# Fitting a minibinder to an AraC effector-binding domain

A site that mixes aromatic side chains with carboxylates and exposed backbone poses a chemical problem: a binder must cover the nonpolar surface without stranding polar groups away from water. Here the site belongs to an AraC effector-binding domain-containing protein from the Bacteroidota/Chlorobiota group, and the binder is a helical protein of 72 residues.

Target: MDTKIIHEPLEISIYGFSGVALNKDYVGTAFRLMDKMWGIVKSQNIADEGVNIWIYEPDEQVFAGVKLKDVPPQDSGLEFKKIIINRYAYYKHTGPYNMIPQAGSKMKKEIAEQGYNISSPYIEIYGHSTPDPAKSETELLMALKE

Starting binder: MTKEEEEELLEDFRILYERLKPVAEELLKKVKNGKRLDPEKDPNLYMFLQMYKGAKEQYFEFKKKLKKKRKQ

The predicted pose of the binder on its target:
């Protein structure tokens, strides 16, 4: 697996919703949060950049959001989340979404083989939907301990 | 892969499938008469249902493969 180690800081600022993945239902929880967020973005005609970002943190915490072109109305109901990571592992998965867990497992193995320790958060950045699942692109980012 | 690794992978596929299934089945009821989803019109629904379809195929095909392998 071609996991890259990035030593330059990354900042992500997104709007969406947080929740807890009861019974470790991470994907189902992330989807429901994402669906709720898009309901508001569409109904309030909020300008977005069209890229879904799912963030996983300790204690089964999940955030699903999107970058917006402008700060949304304060009463939109959208939550703001800002993530700053100083060092992270990066892998671009090209292929079906159901293969993301296997890509993540290999990524963790390669991180350990390179002598690093995984921290939080773990971030999934979803590219545009395609008719061919083999061409889907999803970026996987894992924060690393210093 | 070892037998232990294959069993672990099968369990991972099962877990993903089982976690996606209830939400996907509810959403599929809303897509009447098997109409094809338009990824441009509802990309998030399309994304989730593709994930579910892939997870289902992955689990059952791998399960069948291992059953066949163990009989030989």

All structures and outcomes here are model predictions, not experimental results. Residues belong to the binder unless marked as the target's.

## Variant 1

The first variant has phenylalanine in place of Leu9 and arginine in place of Leu20, both in helix 1. Leu9 grazes target Gln102, while Leu20 rests against target Val27. The pair appears highly detrimental to predicted binding and is dropped. No reliable pose emerges. A charge beside valine may be costly, but neither substitution is isolated.

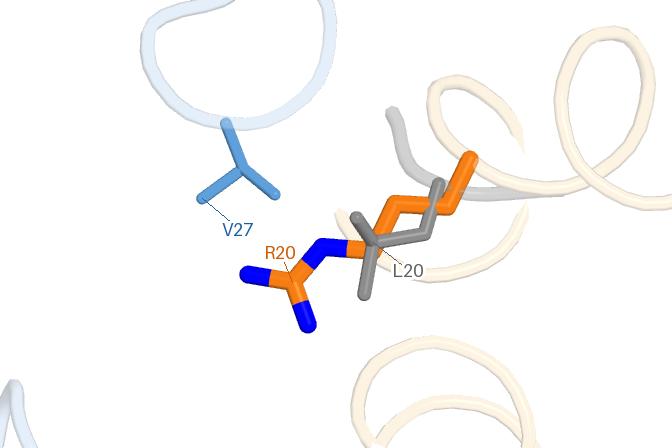
Arginine in place of Leu20 near target Val27, with the old side chain gray, the new orange and the target blue. These views use one predicted model apiece and draw its polar contacts as dashes; only those that persist from model to model count as bonds in the text.

## Variant 2

Helix 2 takes isoleucine in place of Gln50, which only brushes target Pro133. The prediction is a gain in affinity, and the substitution is kept. Ile50 packs against that proline, whose nonpolar ring probably suits a hydrocarbon better than an amide.

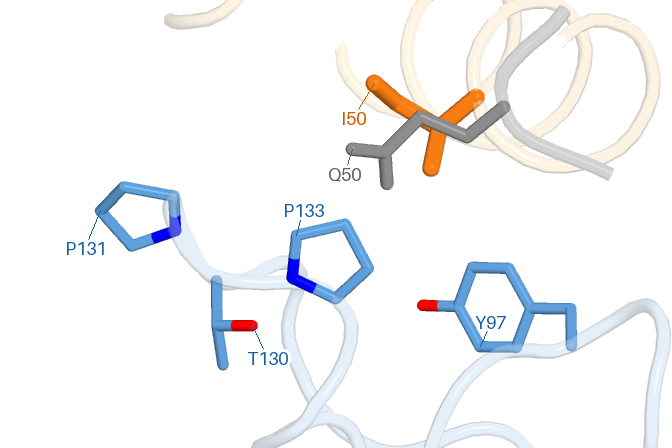
Isoleucine in place of Gln50, with target Tyr97, Pro131 and Pro133.

## Variant 3

Proline in place of Leu27 accompanies isoleucine in place of Asn44. Leu27 scarcely reaches target Asp35; Asn44, in helix 2, leans on target Trp38. Together they give a severely compromised computed affinity and are set aside. Ile44 contacts target Met34 and Trp38, Pro27 has no steady partner, and Glu26 loses its salt bridge to target Arg32. Proline, lacking a backbone NH, may distort helix 1.

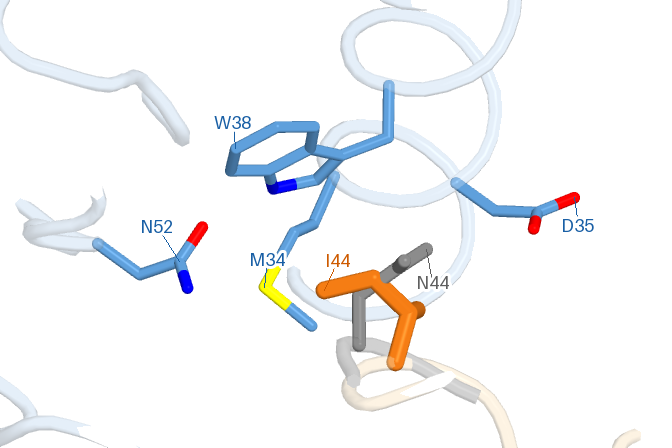
Isoleucine in place of Asn44, with target Met34 and Trp38.

## Variant 4

Next comes lysine in place of Phe48, a helix 2 residue lying against target Phe31. Predicted binding improves, and lysine stays. It keeps the Phe31 contact and adds a salt bridge to target Asp35. Its hydrocarbon stem and charged tip seem suited to this boundary between nonpolar and acidic surface.

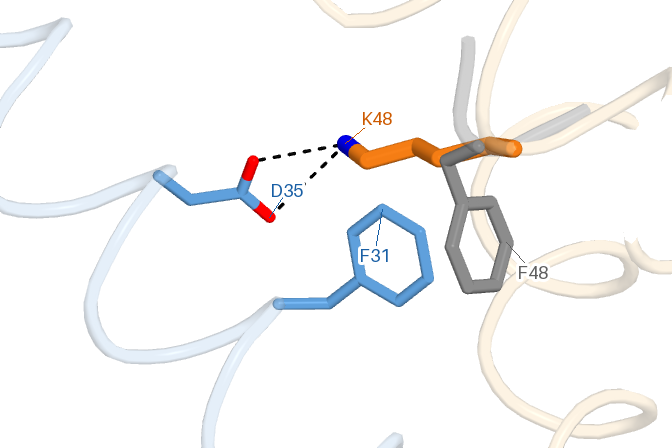
Lysine in place of Phe48, with target Phe31 and Asp35.

## Variant 5

This variant puts glutamine in place of Leu20, which now touches target Val27 and Phe31. With it, the binder is expected to fall far short of the best design so far, so leucine remains. Gln20 retains only the Val27 contact, and Val23 also loses target Phe31. An amide is probably poor cover for this hydrophobic patch.

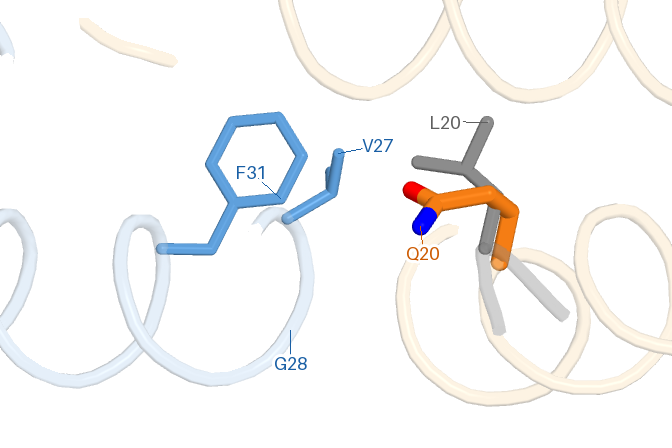
Glutamine in place of Leu20, with target Val27, Gly28 and Phe31.

## Variant 6

Glutamate in place of Asp42 comes with glutamate in place of Lys56. Asp42, in the loop, sits near the like charge of target Asp35; Lys56, in helix 2, has no lasting target contact. Modelled binding improves, and both are carried forward. Glu42 just reaches target Lys42, Glu56 stays uninvolved, and Tyr46 gains a hydrogen bond to the backbone of target Thr130. Reduced repulsion may help, although the substitutions' effects cannot be separated.

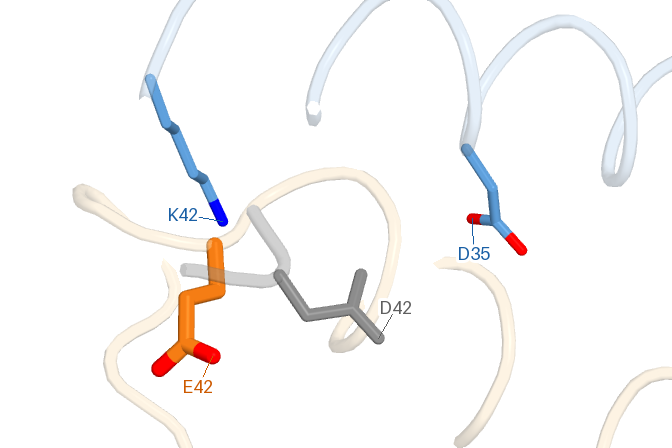
Glutamate in place of Asp42, with target Asp35 and Lys42.

## Variant 7

Helix 2 receives isoleucine in place of Ala55, which lightly touches target Asn98. This appears very damaging to predicted binding, and alanine is retained. No dependable pose is found; perhaps there is too little room for a larger side chain.

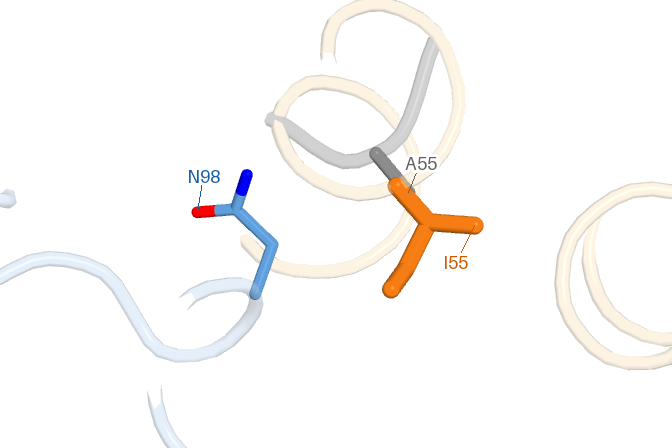
Isoleucine in place of Ala55, with target Asn98.

## Variant 8

Helix 1 receives alanine in place of Phe13, which skims target Gln102. The computed verdict is a loss in affinity, so phenylalanine stays. Ala13 makes no stable target contact, suggesting that a methyl group is too short here.

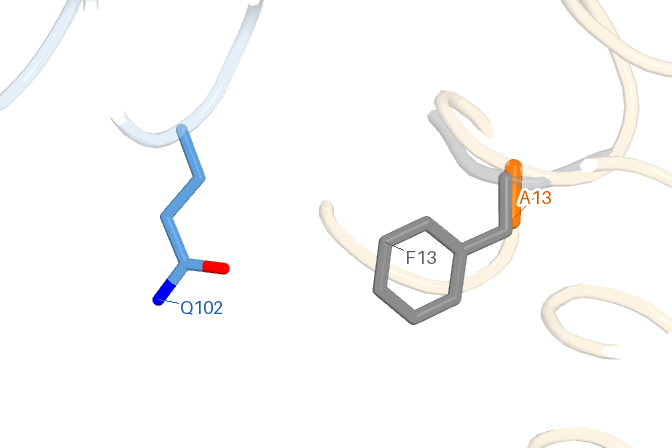
Alanine in place of Phe13, with target Gln102.

## Variant 9

Consider leucine in place of Met51, which nestles against target Phe31 and Tyr97. Introduced into the binder, it gives a much lower predicted affinity and is discarded. The complex cannot be modelled with confidence. Both residues are hydrophobic, so shape may matter: flexible methionine could fit where branched leucine cannot.

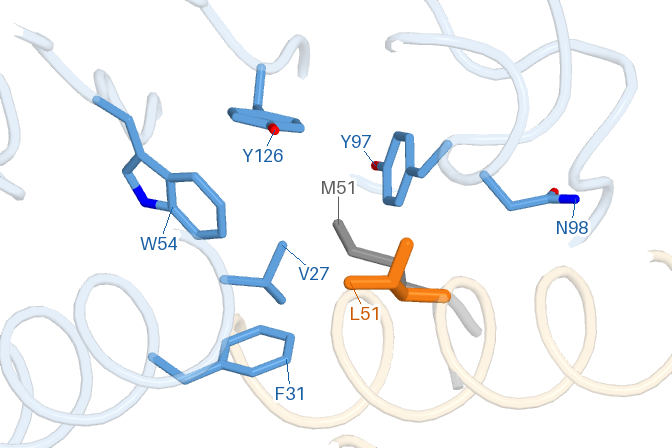
Leucine in place of Met51, with target Phe31, Trp54 and Tyr97.

## Variant 10

The loop takes glutamate in place of Lys41, whose backbone hydrogen-bonds to target Lys42. Predicted binding deteriorates sharply, and the binder keeps its lysine. Glu41 has no steady contact, and Val23 separates from target Phe31. Since glutamate offers the same backbone, the charge reversal may act indirectly by shifting the pose.

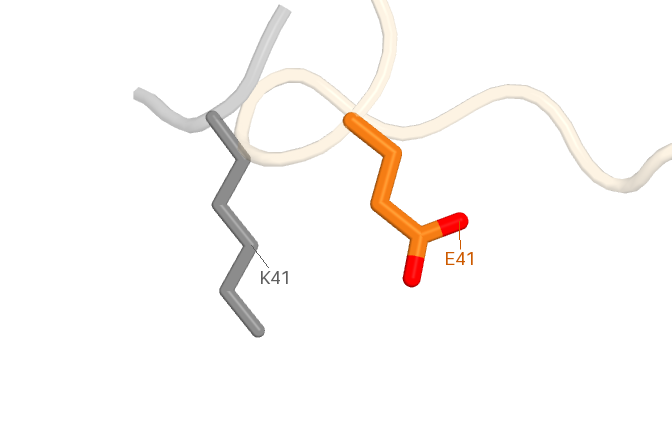
Glutamate in place of Lys41, with the old binder overlaid on the new pose and no target residue near enough to draw.

## Variant 11

Position 13 now takes glutamine in place of Phe13, the marginal neighbor of target Gln102. This binder is expected to track the best design so far closely, and is not adopted. Gln13 hydrogen-bonds to the backbone and side chain of target Asn98, while Gln58 loses its bond there. These changes may cancel; unlike alanine, glutamine still reaches the target.

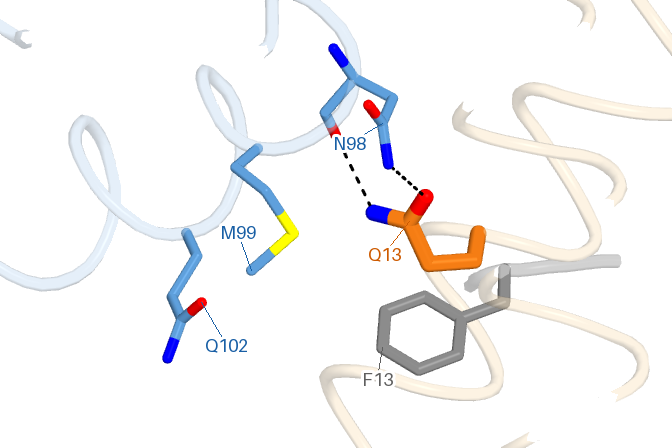
Glutamine in place of Phe13, with target Asn98, Met99 and Gln102.

## Variant 12

This variant combines isoleucine in place of Leu37, isoleucine in place of Asn44 and tryptophan in place of Tyr46. Leu37 has no steady target partner. Asn44 touches target Met34 and Trp38 and hydrogen-bonds to target Asp35; Tyr46 touches target Ser129 and bonds to the backbone of target Thr130. Relative to the best design so far, computed binding improves, and all three are kept.

Ile37 remains off the interface, and Ile44 keeps the nonpolar contacts. Trp46 preserves the backbone bond and lies against target Pro131, while Pro39 gains contacts with target Ser129 and Pro131. Better nonpolar coverage is plausible, though no single substitution can be credited. The tolerance of Ile44 here points toward proline as the problem in variant 3.

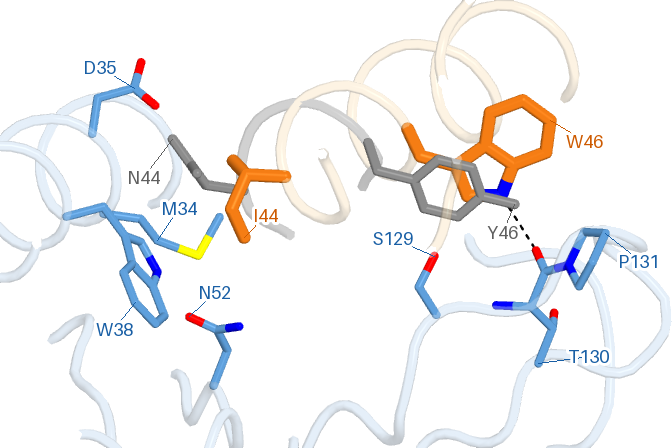
Isoleucine in place of Asn44 and tryptophan in place of Tyr46, with target Met34, Trp38, Thr130 and Pro131.

## Variant 13

Proline in place of Leu9 joins arginine in place of Val23. Leu9 grazes target Gln102, and Val23 covers target Phe31. The combination appears strongly detrimental to modelled binding and is dropped. Without a reliable pose, helix disruption and charge burial both remain possible causes.

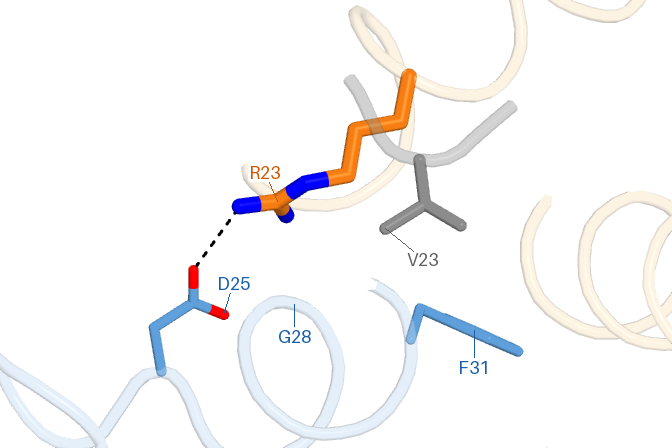
Arginine in place of Val23, with target Asp25, Gly28 and Phe31.

## Variant 14

Here the sole change is methionine in place of Leu9, on the fringe near target Gln102. The prediction suggests no real difference, so leucine stays. Met9 has no persistent target contact, consistent with a peripheral position.

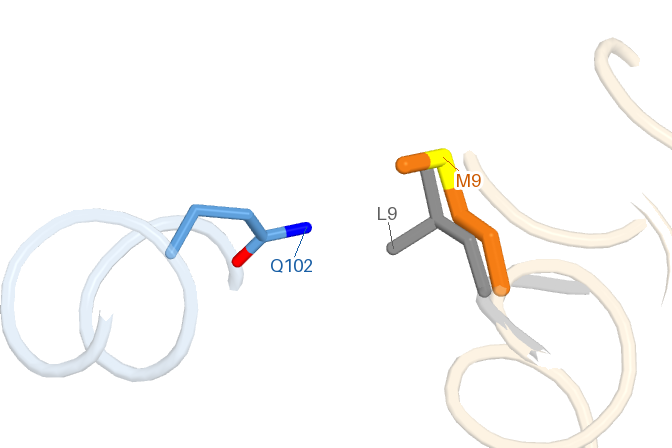
Methionine in place of Leu9, with target Gln102.

## Variant 15

This variant carries tyrosine in place of Ala55, which just meets target Asn98. Predicted affinity is badly compromised, and alanine remains. Tyr55 presses against that asparagine, but Leu16 loses contact with it and Arg19 loses its salt bridge to target Asp25. Taken with the isoleucine result, this suggests that bulk here displaces the binder.

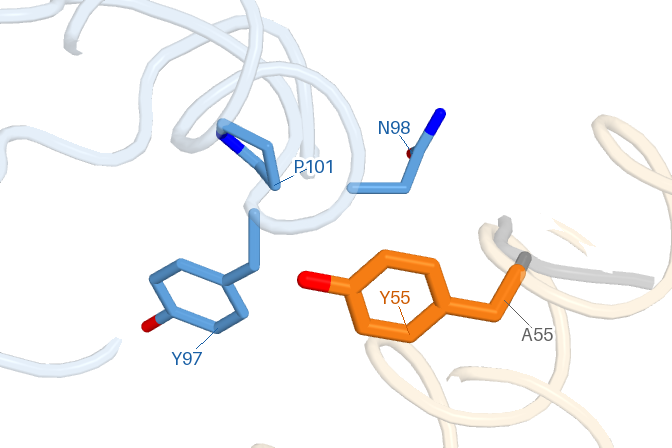
Tyrosine in place of Ala55, with target Tyr97, Asn98 and Pro101.

## Variant 16

Tyrosine in place of Arg19 is paired with leucine in place of Pro39. Arg19 forms a salt bridge with target Asp25 and bonds to the backbone of target Asn23; Pro39 engages target Ser129 and Pro131. Computed binding deteriorates greatly, and neither is kept. No trustworthy pose results. Losing the charge pair, the loop's rigidity or both could be responsible.

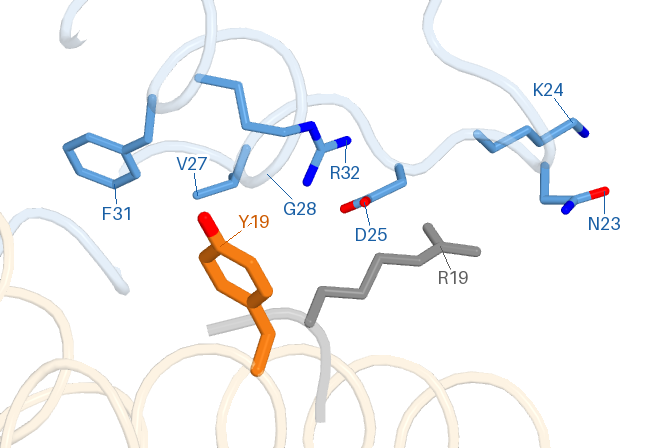
Tyrosine in place of Arg19, with target Asn23, Lys24 and Asp25.

## Variant 17

The start of helix 2 takes alanine in place of Pro43, which brushes target Ser129. With this substitution, the binder is expected to underperform the best design so far by a wide margin, so proline stays. The pose is uncertain, and so slight a contact does not explain the loss. Proline may set the local backbone shape.

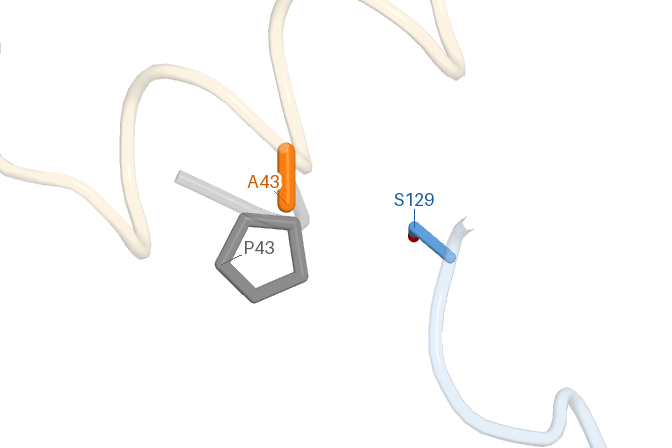
Alanine in place of Pro43, with target Ser129.

## What this target wants

The best design overall is variant 12, which accumulates Ile37, Glu42, Ile44, Trp46, Lys48, Ile50 and Glu56. It is predicted to bind far better than the starting binder, with a confidently modelled interface.

Final binder: MTKEEEEELLEDFRILYERLKPVAEELLKKVKNGKRIDPEKEPILWMKLIMYKGAEEQYFEFKKKLKKKRKQ

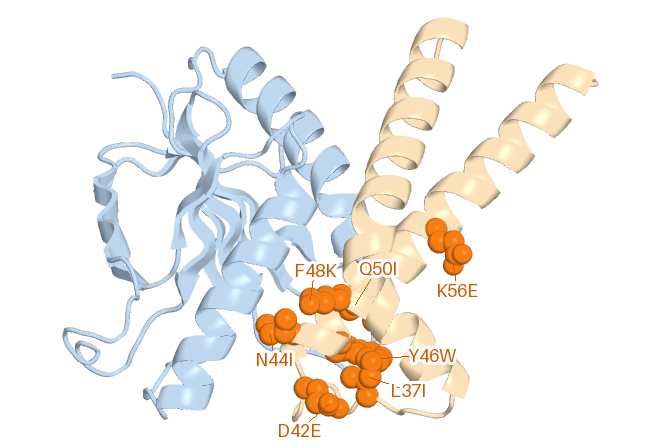
The final complex, with the target pale blue, the binder pale orange and side chains that differ from the start as orange spheres.

The predictions favor a nonpolar center. Leu20 and Val23 cover target Phe31, Met51 meets target Phe31 and Tyr97, and Ile50 meets target Tyr97 and Pro133. Met47, never varied, reaches target Trp54 and Tyr126. Alongside, Ile44 covers target Met34 and Trp38, while Pro39 and Trp46 engage the target loop around Pro131.

Around this center, they favor complementary polar groups: Lys48 and Arg19 opposite target Asp35 and Asp25, respectively, and hydrogen bonds from Gln58 and the Gly54 backbone to target Asn98. Position 13 fares best with a side chain long enough to reach the target, and position 55 with a small one. They disfavor polar residues at position 20, leucine at 51, glutamate at 41 and alanine at 43, and, on evidence from paired substitutions only, proline within helix 1.